# Antibody Fv design against a DUF6916 family protein

The binder, an antibody Fv, covers a patch of strands, loops and a little helix on a DUF6916 family protein from Tistrella mobilis. All structures and effects on binding described here come from computation, not experiment.

Target: MQPDTRTFAIPSASDFESALGTTFVVPGETPDAPIEILTLRRVERRKPSPPAFAEHFSLILRGSRTDVSIDPQMVLLEHETLGVLHLFMSPFGLTPEGLVRYQIVFA

Starting design: VH: EVKLQESGGGLVQPGGSLKLSCATSGFTFSDYFMYWVRQTPEKRLEWVAYISTEGSATYYPDTVKGRFTISRDNAKNTLYLQMSRLKSEDTAMYYCAREDDYSPLDYWGQGTTVTVSS VL: DIVLTQSPSSLSASLGDTITITCHASQNVYDLLSWYQQKPGNIPKLLIYKASSLLTGVPSRFSGSGSGTGFTLTISSLQPEDIATYYCQQQYRRHHTFGGGTKLEIK

Computed backbone of the complex, before any changes:
Amino acid sequence: MQPDTRTFAIPSASDFESALGTTFVVPGETPDAPIEILTLRRVERRKPSPPAFAEHFSLILRGSRTDVSIDPQMVLLEHETLGVLHLFMSPFGLTPEGLVRYQIVFA
Amino acid sequence: EVKLQESGGGLVQPGGSLKLSCATSGFTFSDYFMYWVRQTPEKRLEWVAYISTEGSATYYPDTVKGRFTISRDNAKNTLYLQMSRLKSEDTAMYYCAREDDYSPLDYWGQGTTVTVSS
Amino acid sequence: DIVLTQSPSSLSASLGDTITITCHASQNVYDLLSWYQQKPGNIPKLLIYKASSLLTGVPSRFSGSGSGTGFTLTISSLQPEDIATYYCQQQYRRHHTFGGGTKLEIK
Repeated sequence: MQPDTRTFAIPSASDFESALGTTFVVPGETPDAPIEILTLRRVERRKPSPPAFAEHFSLILRGSRTDVSIDPQMVLLEHETLGVLHLFMSPFGLTPEGLVRYQIVFA
Repeated sequence: EVKLQESGGGLVQPGGSLKLSCATSGFTFSDYFMYWVRQTPEKRLEWVAYISTEGSATYYPDTVKGRFTISRDNAKNTLYLQMSRLKSEDTAMYYCAREDDYSPLDYWGQGTTVTVSS
Repeated sequence: DIVLTQSPSSLSASLGDTITITCHASQNVYDLLSWYQQKPGNIPKLLIYKASSLLTGVPSRFSGSGSGTGFTLTISSLQPEDIATYYCQQQYRRHHTFGGGTKLEIK
């Protein structure tokens, strides 16, 4: 039996790269009505500033709704293999079709 | 205008190898996830592989994992499928397709036929 | 993998009829389900994405509905050019599976 480390550790950039193209559910007030379903589109790695011990990367996620934009805040994200994450997420633009693009920055 | 064109299909014996290409134009290729989908003689549609925008993530169903390799050259706007150890059940029309940001496979190529028979 | 079961496998109807085709998912796929049309001798063509959104240029007599595990494609005022096989596909899980297809013929 493996310990469940998903609830206590932040995934690495490599962990997120393995999840490209997969969905993250932002739960709503009821289990059958999520606020959003986000698709992980990019993992952008940046060079770390000194001290160079922490990874510096961003996640770019695309929403699925044109009628919802989630304000900058901590959000719960449910994922099939990465488990439940609680991360600061902010909108930063729209697709041509009007879907919201979101960013999560790991410094 | 979005265009996708597959090539490289043909007749091959079991155990053989073949490399398919998909030339694309009319869109920013590097912004899109790309797919290979095949249609069997029984008309079933089967996902074969997909690849992320920069090629850092690739995925395969168990039926082809270890035998097929998807790749892309973003400088040439070209998608590839290297097929090895081909079996008769790999006989199909092979399509490349792109995934739109909000809709799945909105544009498909015309397909290239792969026939595996002795 | 998520299994999509389409019903019926084939269907014969008269011009002007309204018909429905169903797609059942073995797991919740939310609204991340698409419908494709493949006319005889042609390549597959996307009709509907996100369960109910019509792609630009698709006639309004086509409609989609459903969420979770149950989905329907409805074609009203059936026309001769609607002779085709119709496929559903889910894109919630990375193994983007297709339904087995529904062949539509017109009497």

Numbering runs sequentially along each chain. Binder residues are marked heavy or light, and all others belong to the target.

1. With heavy F33W + light Q91D, the binder is predicted to bind far less readily. Heavy Phe33, in CDR-H1, rests against Leu20, Gly21 and Arg41, while light Gln91 only grazes Thr23. The mutant has no reliable pose, so either the larger ring or the new charge could be responsible.

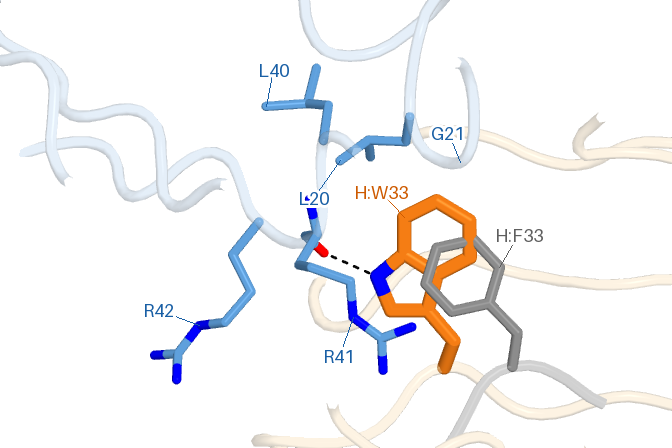
Heavy F33W near Leu20, Gly21 and Arg41, with the old side chain gray, the new one orange and target residues blue. Dashes in these pictures mark polar contacts in a single prediction; only those that persist from model to model count as bonds in the text.

2. For predicted binding, heavy F33T is highly detrimental. No dependable pose emerges. A short, polar threonine probably cannot cover the surface that phenylalanine spans between Leu20 and Arg41.

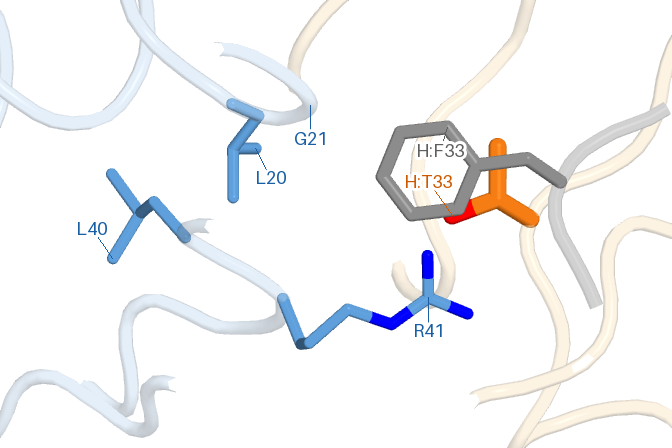
Heavy F33T with Leu20, Gly21 and Arg41.

3. If light Y30K + light Y92H goes ahead, the best design so far is expected to remain much the better binder. Light Tyr30, in CDR-L1, lies on nonpolar Val25, Pro34 and Ile37. Light Tyr92, in CDR-L3, packs against Thr23 and hydrogen-bonds to it through its backbone. Both replacements seem less suited to such packing, but the pose is uncertain and their effects cannot be separated.

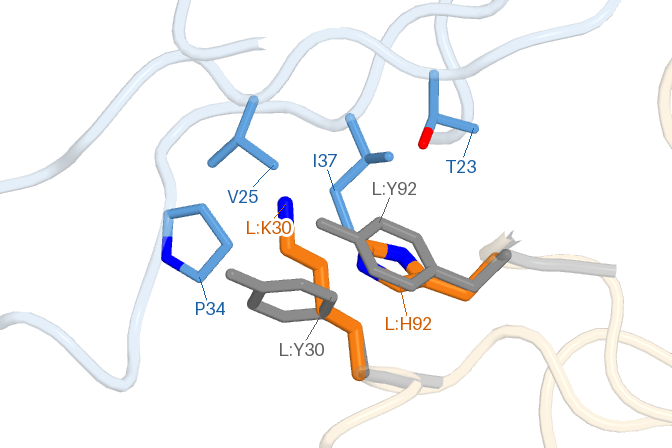
Light Y30K + light Y92H laid onto the earlier pose, with Thr23, Val25, Pro34 and Ile37.

4. Following heavy E99Y + light Y92H, predicted affinity decreases. Heavy Glu99, in CDR-H3, forms a salt bridge with Arg41 that tyrosine cannot make. The mutant is not placed reliably, and the histidine may share the blame.

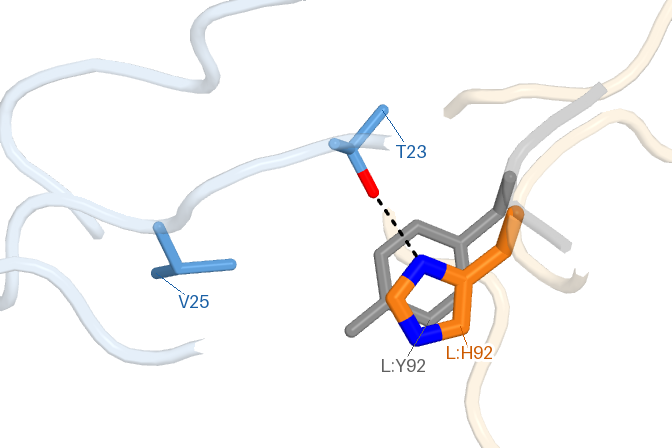
Light Y92H beside Thr23 and Val25.

5. Introduced into the best design so far, light R93K produces essentially no net change in predicted binding. Lysine keeps the arginine's salt bridge with Glu80 but not its packing there, and light Tyr92 gains contact with Val25. Either positive side chain seems to serve, and arginine stays for now.

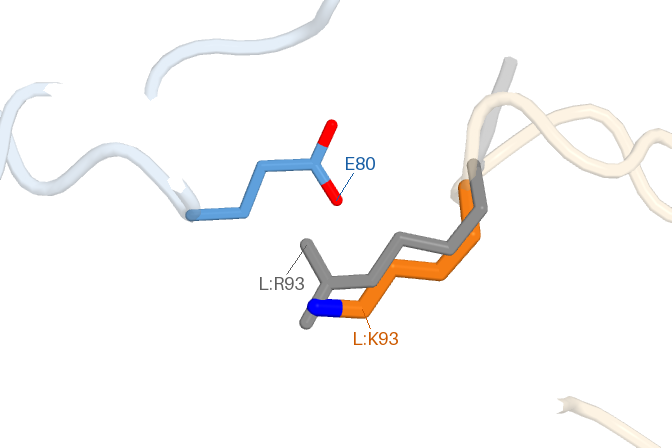
Light R93K opposite Glu80.

6. The heavy F33L change badly hurts predicted binding. Leucine is hydrophobic, yet it too yields no trustworthy pose. Together with the threonine result, this suggests that Gly21 and Arg41 favor a flat aromatic face.

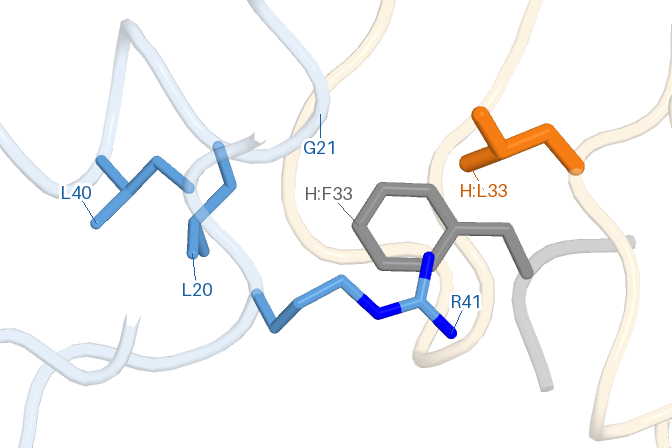
Heavy F33L with Leu20, Gly21 and Arg41.

7. With heavy A57K + heavy D101Y, the modelled binder engages the target far less readily. Heavy Ala57, in CDR-H2, touches Leu20. Heavy Asp101 forms salt bridges with Arg41 and Arg101 and packs against Arg62 and Thr95. Removing an acid from among arginines and putting a charge beside leucine are both plausible costs, though no settled pose distinguishes them.

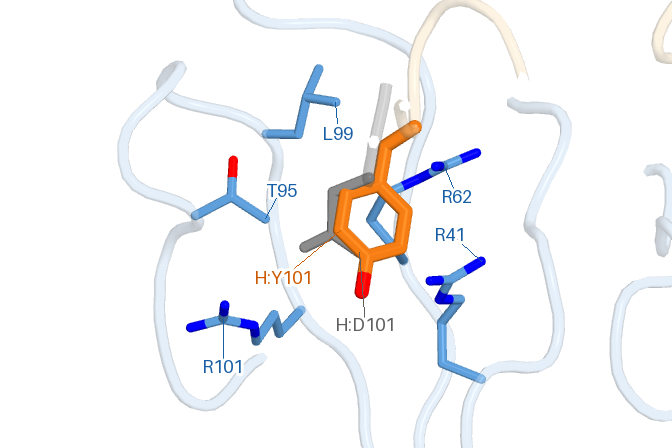
Heavy D101Y laid onto the earlier pose, with Arg41, Arg62, Thr95 and Arg101.

8. For predicted binding, heavy Y50G + heavy A57G is beneficial. Both CDR-H2 positions lose contact near Leu20: heavy Gly50 has no steady partner where tyrosine brushed the leucine, and heavy Gly57 only skims Glu17 and Leu20. Elsewhere, heavy Asp31 gains a salt bridge with Arg42, and light Tyr92 packs against Val25 and Ile37. The pair may let the binder settle differently, and both changes are carried forward.

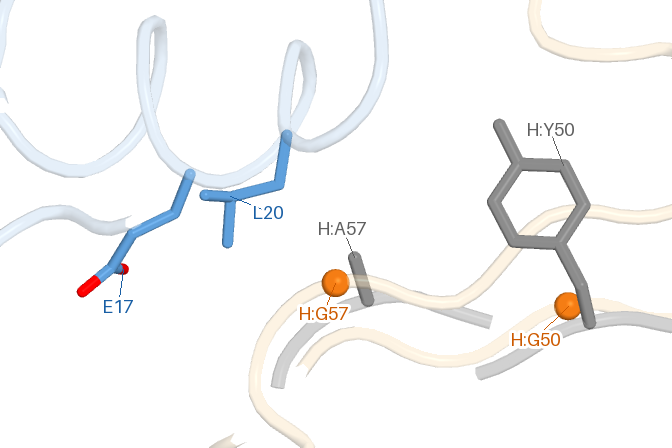
Heavy Y50G + heavy A57G near Glu17 and Leu20.

9. If light R94P goes ahead, the best design so far is expected to stay well ahead as a binder. Light Arg94 hydrogen-bonds to the backbone of Ser18 and Leu20 and lies against Gly21 and Thr22. Proline cannot donate hydrogen bonds and constrains the loop, which may explain why no convincing pose is found.

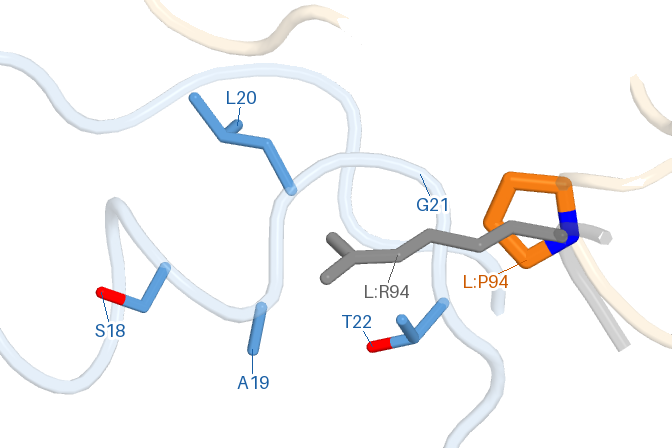
Light R94P beside the stretch from Ser18 to Thr22.

10. Following heavy E54L, computed affinity decreases. The CDR-H2 glutamate's salt bridge with Arg42 gives way to a glancing leucine contact. Light Tyr92 also loses Ile37, and light Arg94 loses Gly21. New contacts from heavy Tyr59 to the Leu20 backbone and from light Tyr30 to Val25 apparently do not make up for the missing charge pair.

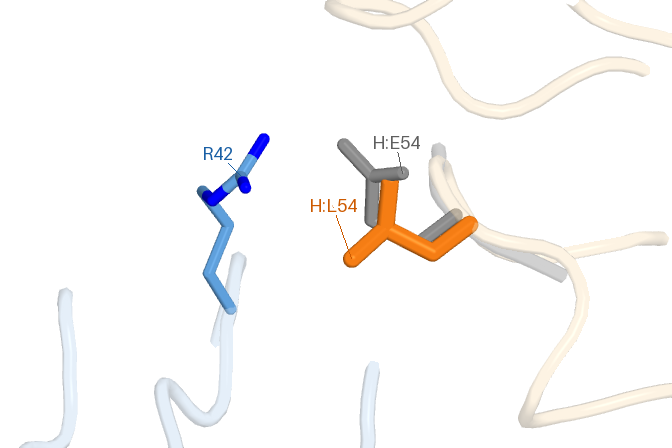
Heavy E54L next to Arg42.

11. Introduced into the best design so far, heavy F33P + heavy D101G produces a large loss in predicted binding. It removes both the ring against Gly21 and Arg41 and an acid paired with Arg41, and the pose becomes unreliable. The earlier results at heavy position 33 suggest that losing the ring could suffice, but neither change is isolated.

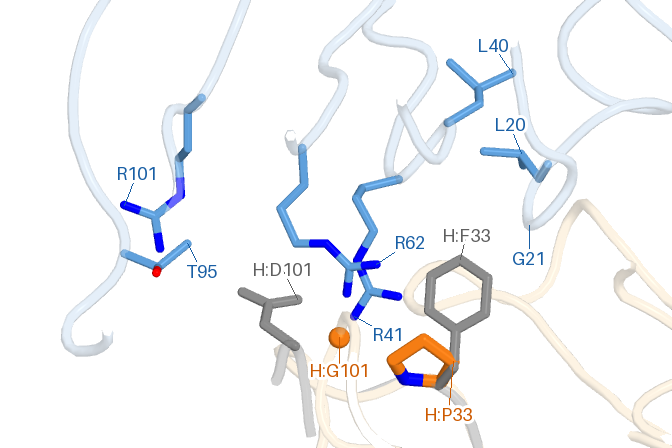
Heavy F33P + heavy D101G laid onto the earlier pose, with Gly21, Arg41, Arg62 and Thr95.

12. The heavy D100G + light R93K change helps predicted binding. Heavy Asp100 sits close to the like charge of Glu97, whereas glycine is uncharged and just brushes Arg62. Light Lys93 keeps the Glu80 salt bridge. Heavy Asp101 gives up its bonds to Arg41 and Arg62, hydrogen-bonds to Thr95 and itself comes against Glu97, while light Tyr92 leaves Val25. Since light R93K alone was neutral in an earlier design, the glycine is the likelier source of the gain, perhaps by easing repulsion or freeing the loop. Both changes are kept.

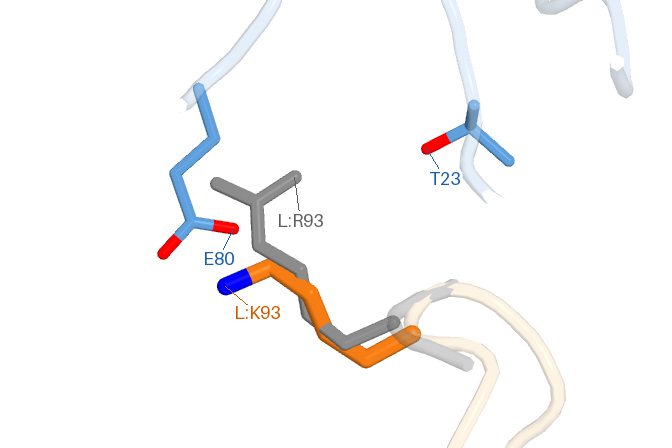
Light R93K with Thr23 and Glu80.

13. With light Y92R, the binder is predicted to bind far less readily. The backbone hydrogen bond to Thr23 survives, but the ring's packing on Thr23 and Ile37 disappears. Heavy Ser30 loses its bond to Arg42 and light Arg94 its contact with Gly21, although heavy Tyr59 gains contact with Leu20. The tyrosine's packing probably matters here, which would also fit both histidine mutants.

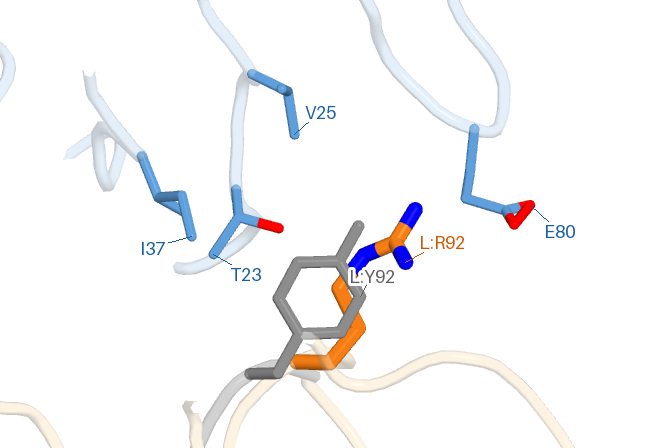
Light Y92R among Thr23, Val25, Ile37 and Glu80.

14. For predicted binding, heavy D31I is strongly detrimental. The CDR-H1 salt bridge with Arg42 is lost, and isoleucine makes only faint contact with Arg41. The pose shifts, and heavy Ser30 no longer bonds to Arg42. As at heavy position 54, a hydrocarbon seems a poor substitute for an acid facing this arginine.

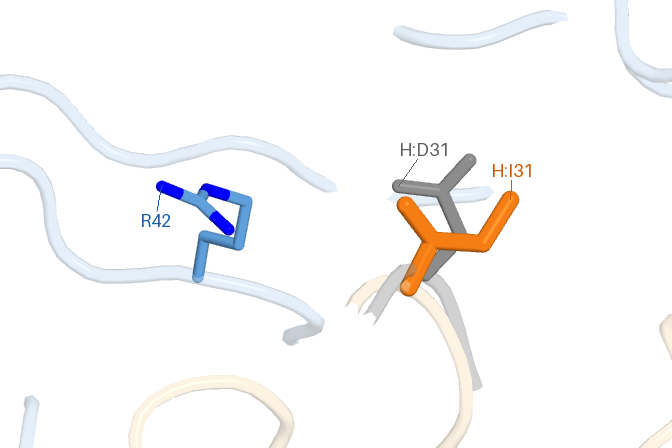
Heavy D31I next to Arg42.

15. If heavy G100D + heavy D106I goes ahead, the best design so far is predicted to remain the better binder by a wide margin. No reliable pose results. Restoring the acid may revive repulsion with Glu97. Heavy Asp106 has no steady target contact, so any effect of replacing it could be indirect, through the shape of CDR-H3.

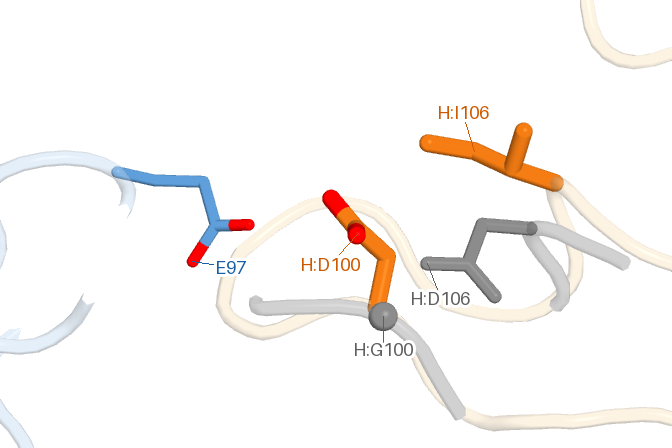
Heavy G100D + heavy D106I with Glu97.

16. Following heavy S30Y, predicted affinity is roughly maintained. The serine's backbone hydrogen bond to Arg42 gives way to a marginal contact, suggesting that this bond contributes little. Serine is retained.

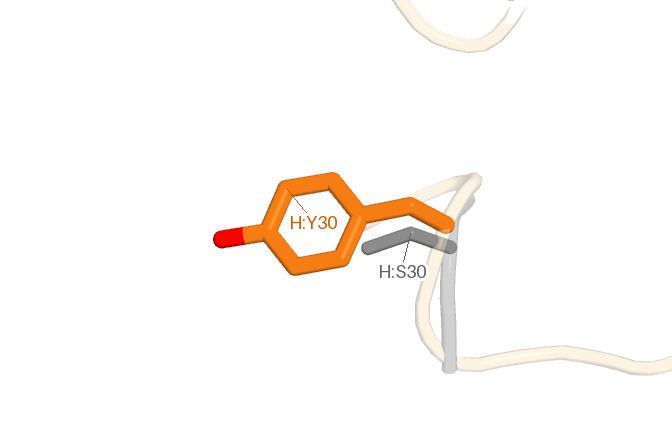
Heavy S30Y, with no target residue close enough to be drawn.

17. Introduced into the best design so far, heavy G57I produces a gain in predicted binding. Glycine only skims Glu17 and Leu20, whereas isoleucine packs against Leu20, a hydrophobic match that likely explains the improvement. The earlier gain with glycine here came alongside heavy Y50G, so it need not reflect a preference for a small residue. Isoleucine is kept.

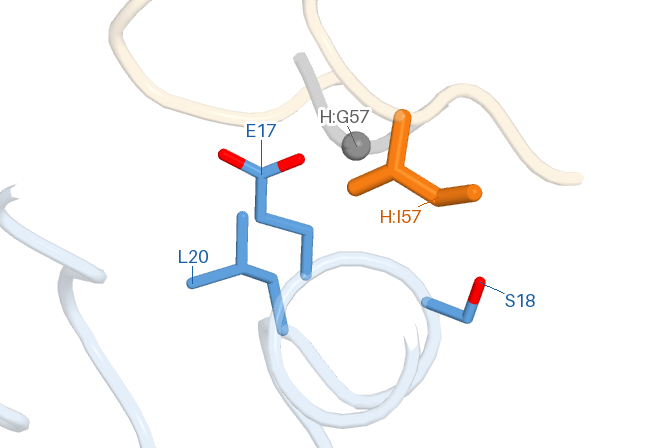
Heavy G57I near Glu17, Ser18 and Leu20.

The best design overall carries heavy Y50G + heavy A57I + heavy D100G + light R93K. It is predicted to bind far better than the starting design, with moderate confidence in the modelled interface.

Final design: VH: EVKLQESGGGLVQPGGSLKLSCATSGFTFSDYFMYWVRQTPEKRLEWVAGISTEGSITYYPDTVKGRFTISRDNAKNTLYLQMSRLKSEDTAMYYCAREGDYSPLDYWGQGTTVTVSS VL: DIVLTQSPSSLSASLGDTITITCHASQNVYDLLSWYQQKPGNIPKLLIYKASSLLTGVPSRFSGSGSGTGFTLTISSLQPEDIATYYCQQQYKRHHTFGGGTKLEIK

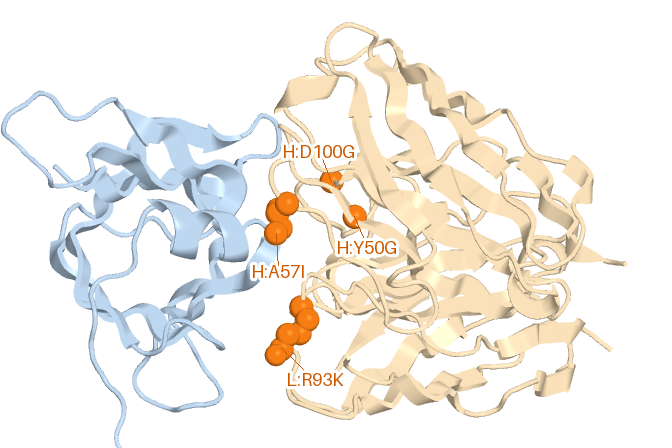
The final complex, with the target pale blue, the binder pale orange and side chains that differ from the start as orange spheres.

The predictions favor close packing on the target's nonpolar surfaces: heavy Phe33 across Leu20, Gly21 and Arg41, heavy Ile57 on Leu20, and light Tyr92 on Thr23 and Ile37. Light Tyr30 covers Val25, Pro34 and Ile37, though it is never changed alone.

They also favor complementary charge. Acids at heavy positions 31 and 54 meet Arg42. In the final model heavy Glu99 pairs with Arg41 and Arg62, and heavy Asp101 with Arg62, although both are tested only alongside other changes. Glu80 accepts lysine or arginine at light position 93, and light Arg94 supplies hydrogen bonds to the backbone of Ser18 and Leu20. Glycine is favored at heavy positions 50 and 100, each on evidence from paired changes.

The predictions argue against replacing heavy Phe33 or light Tyr92 with non-aromatic residues, swapping the acids at Arg42 for hydrophobic ones, putting proline at light position 94 and, more tentatively, placing an acid at heavy position 100 near Glu97.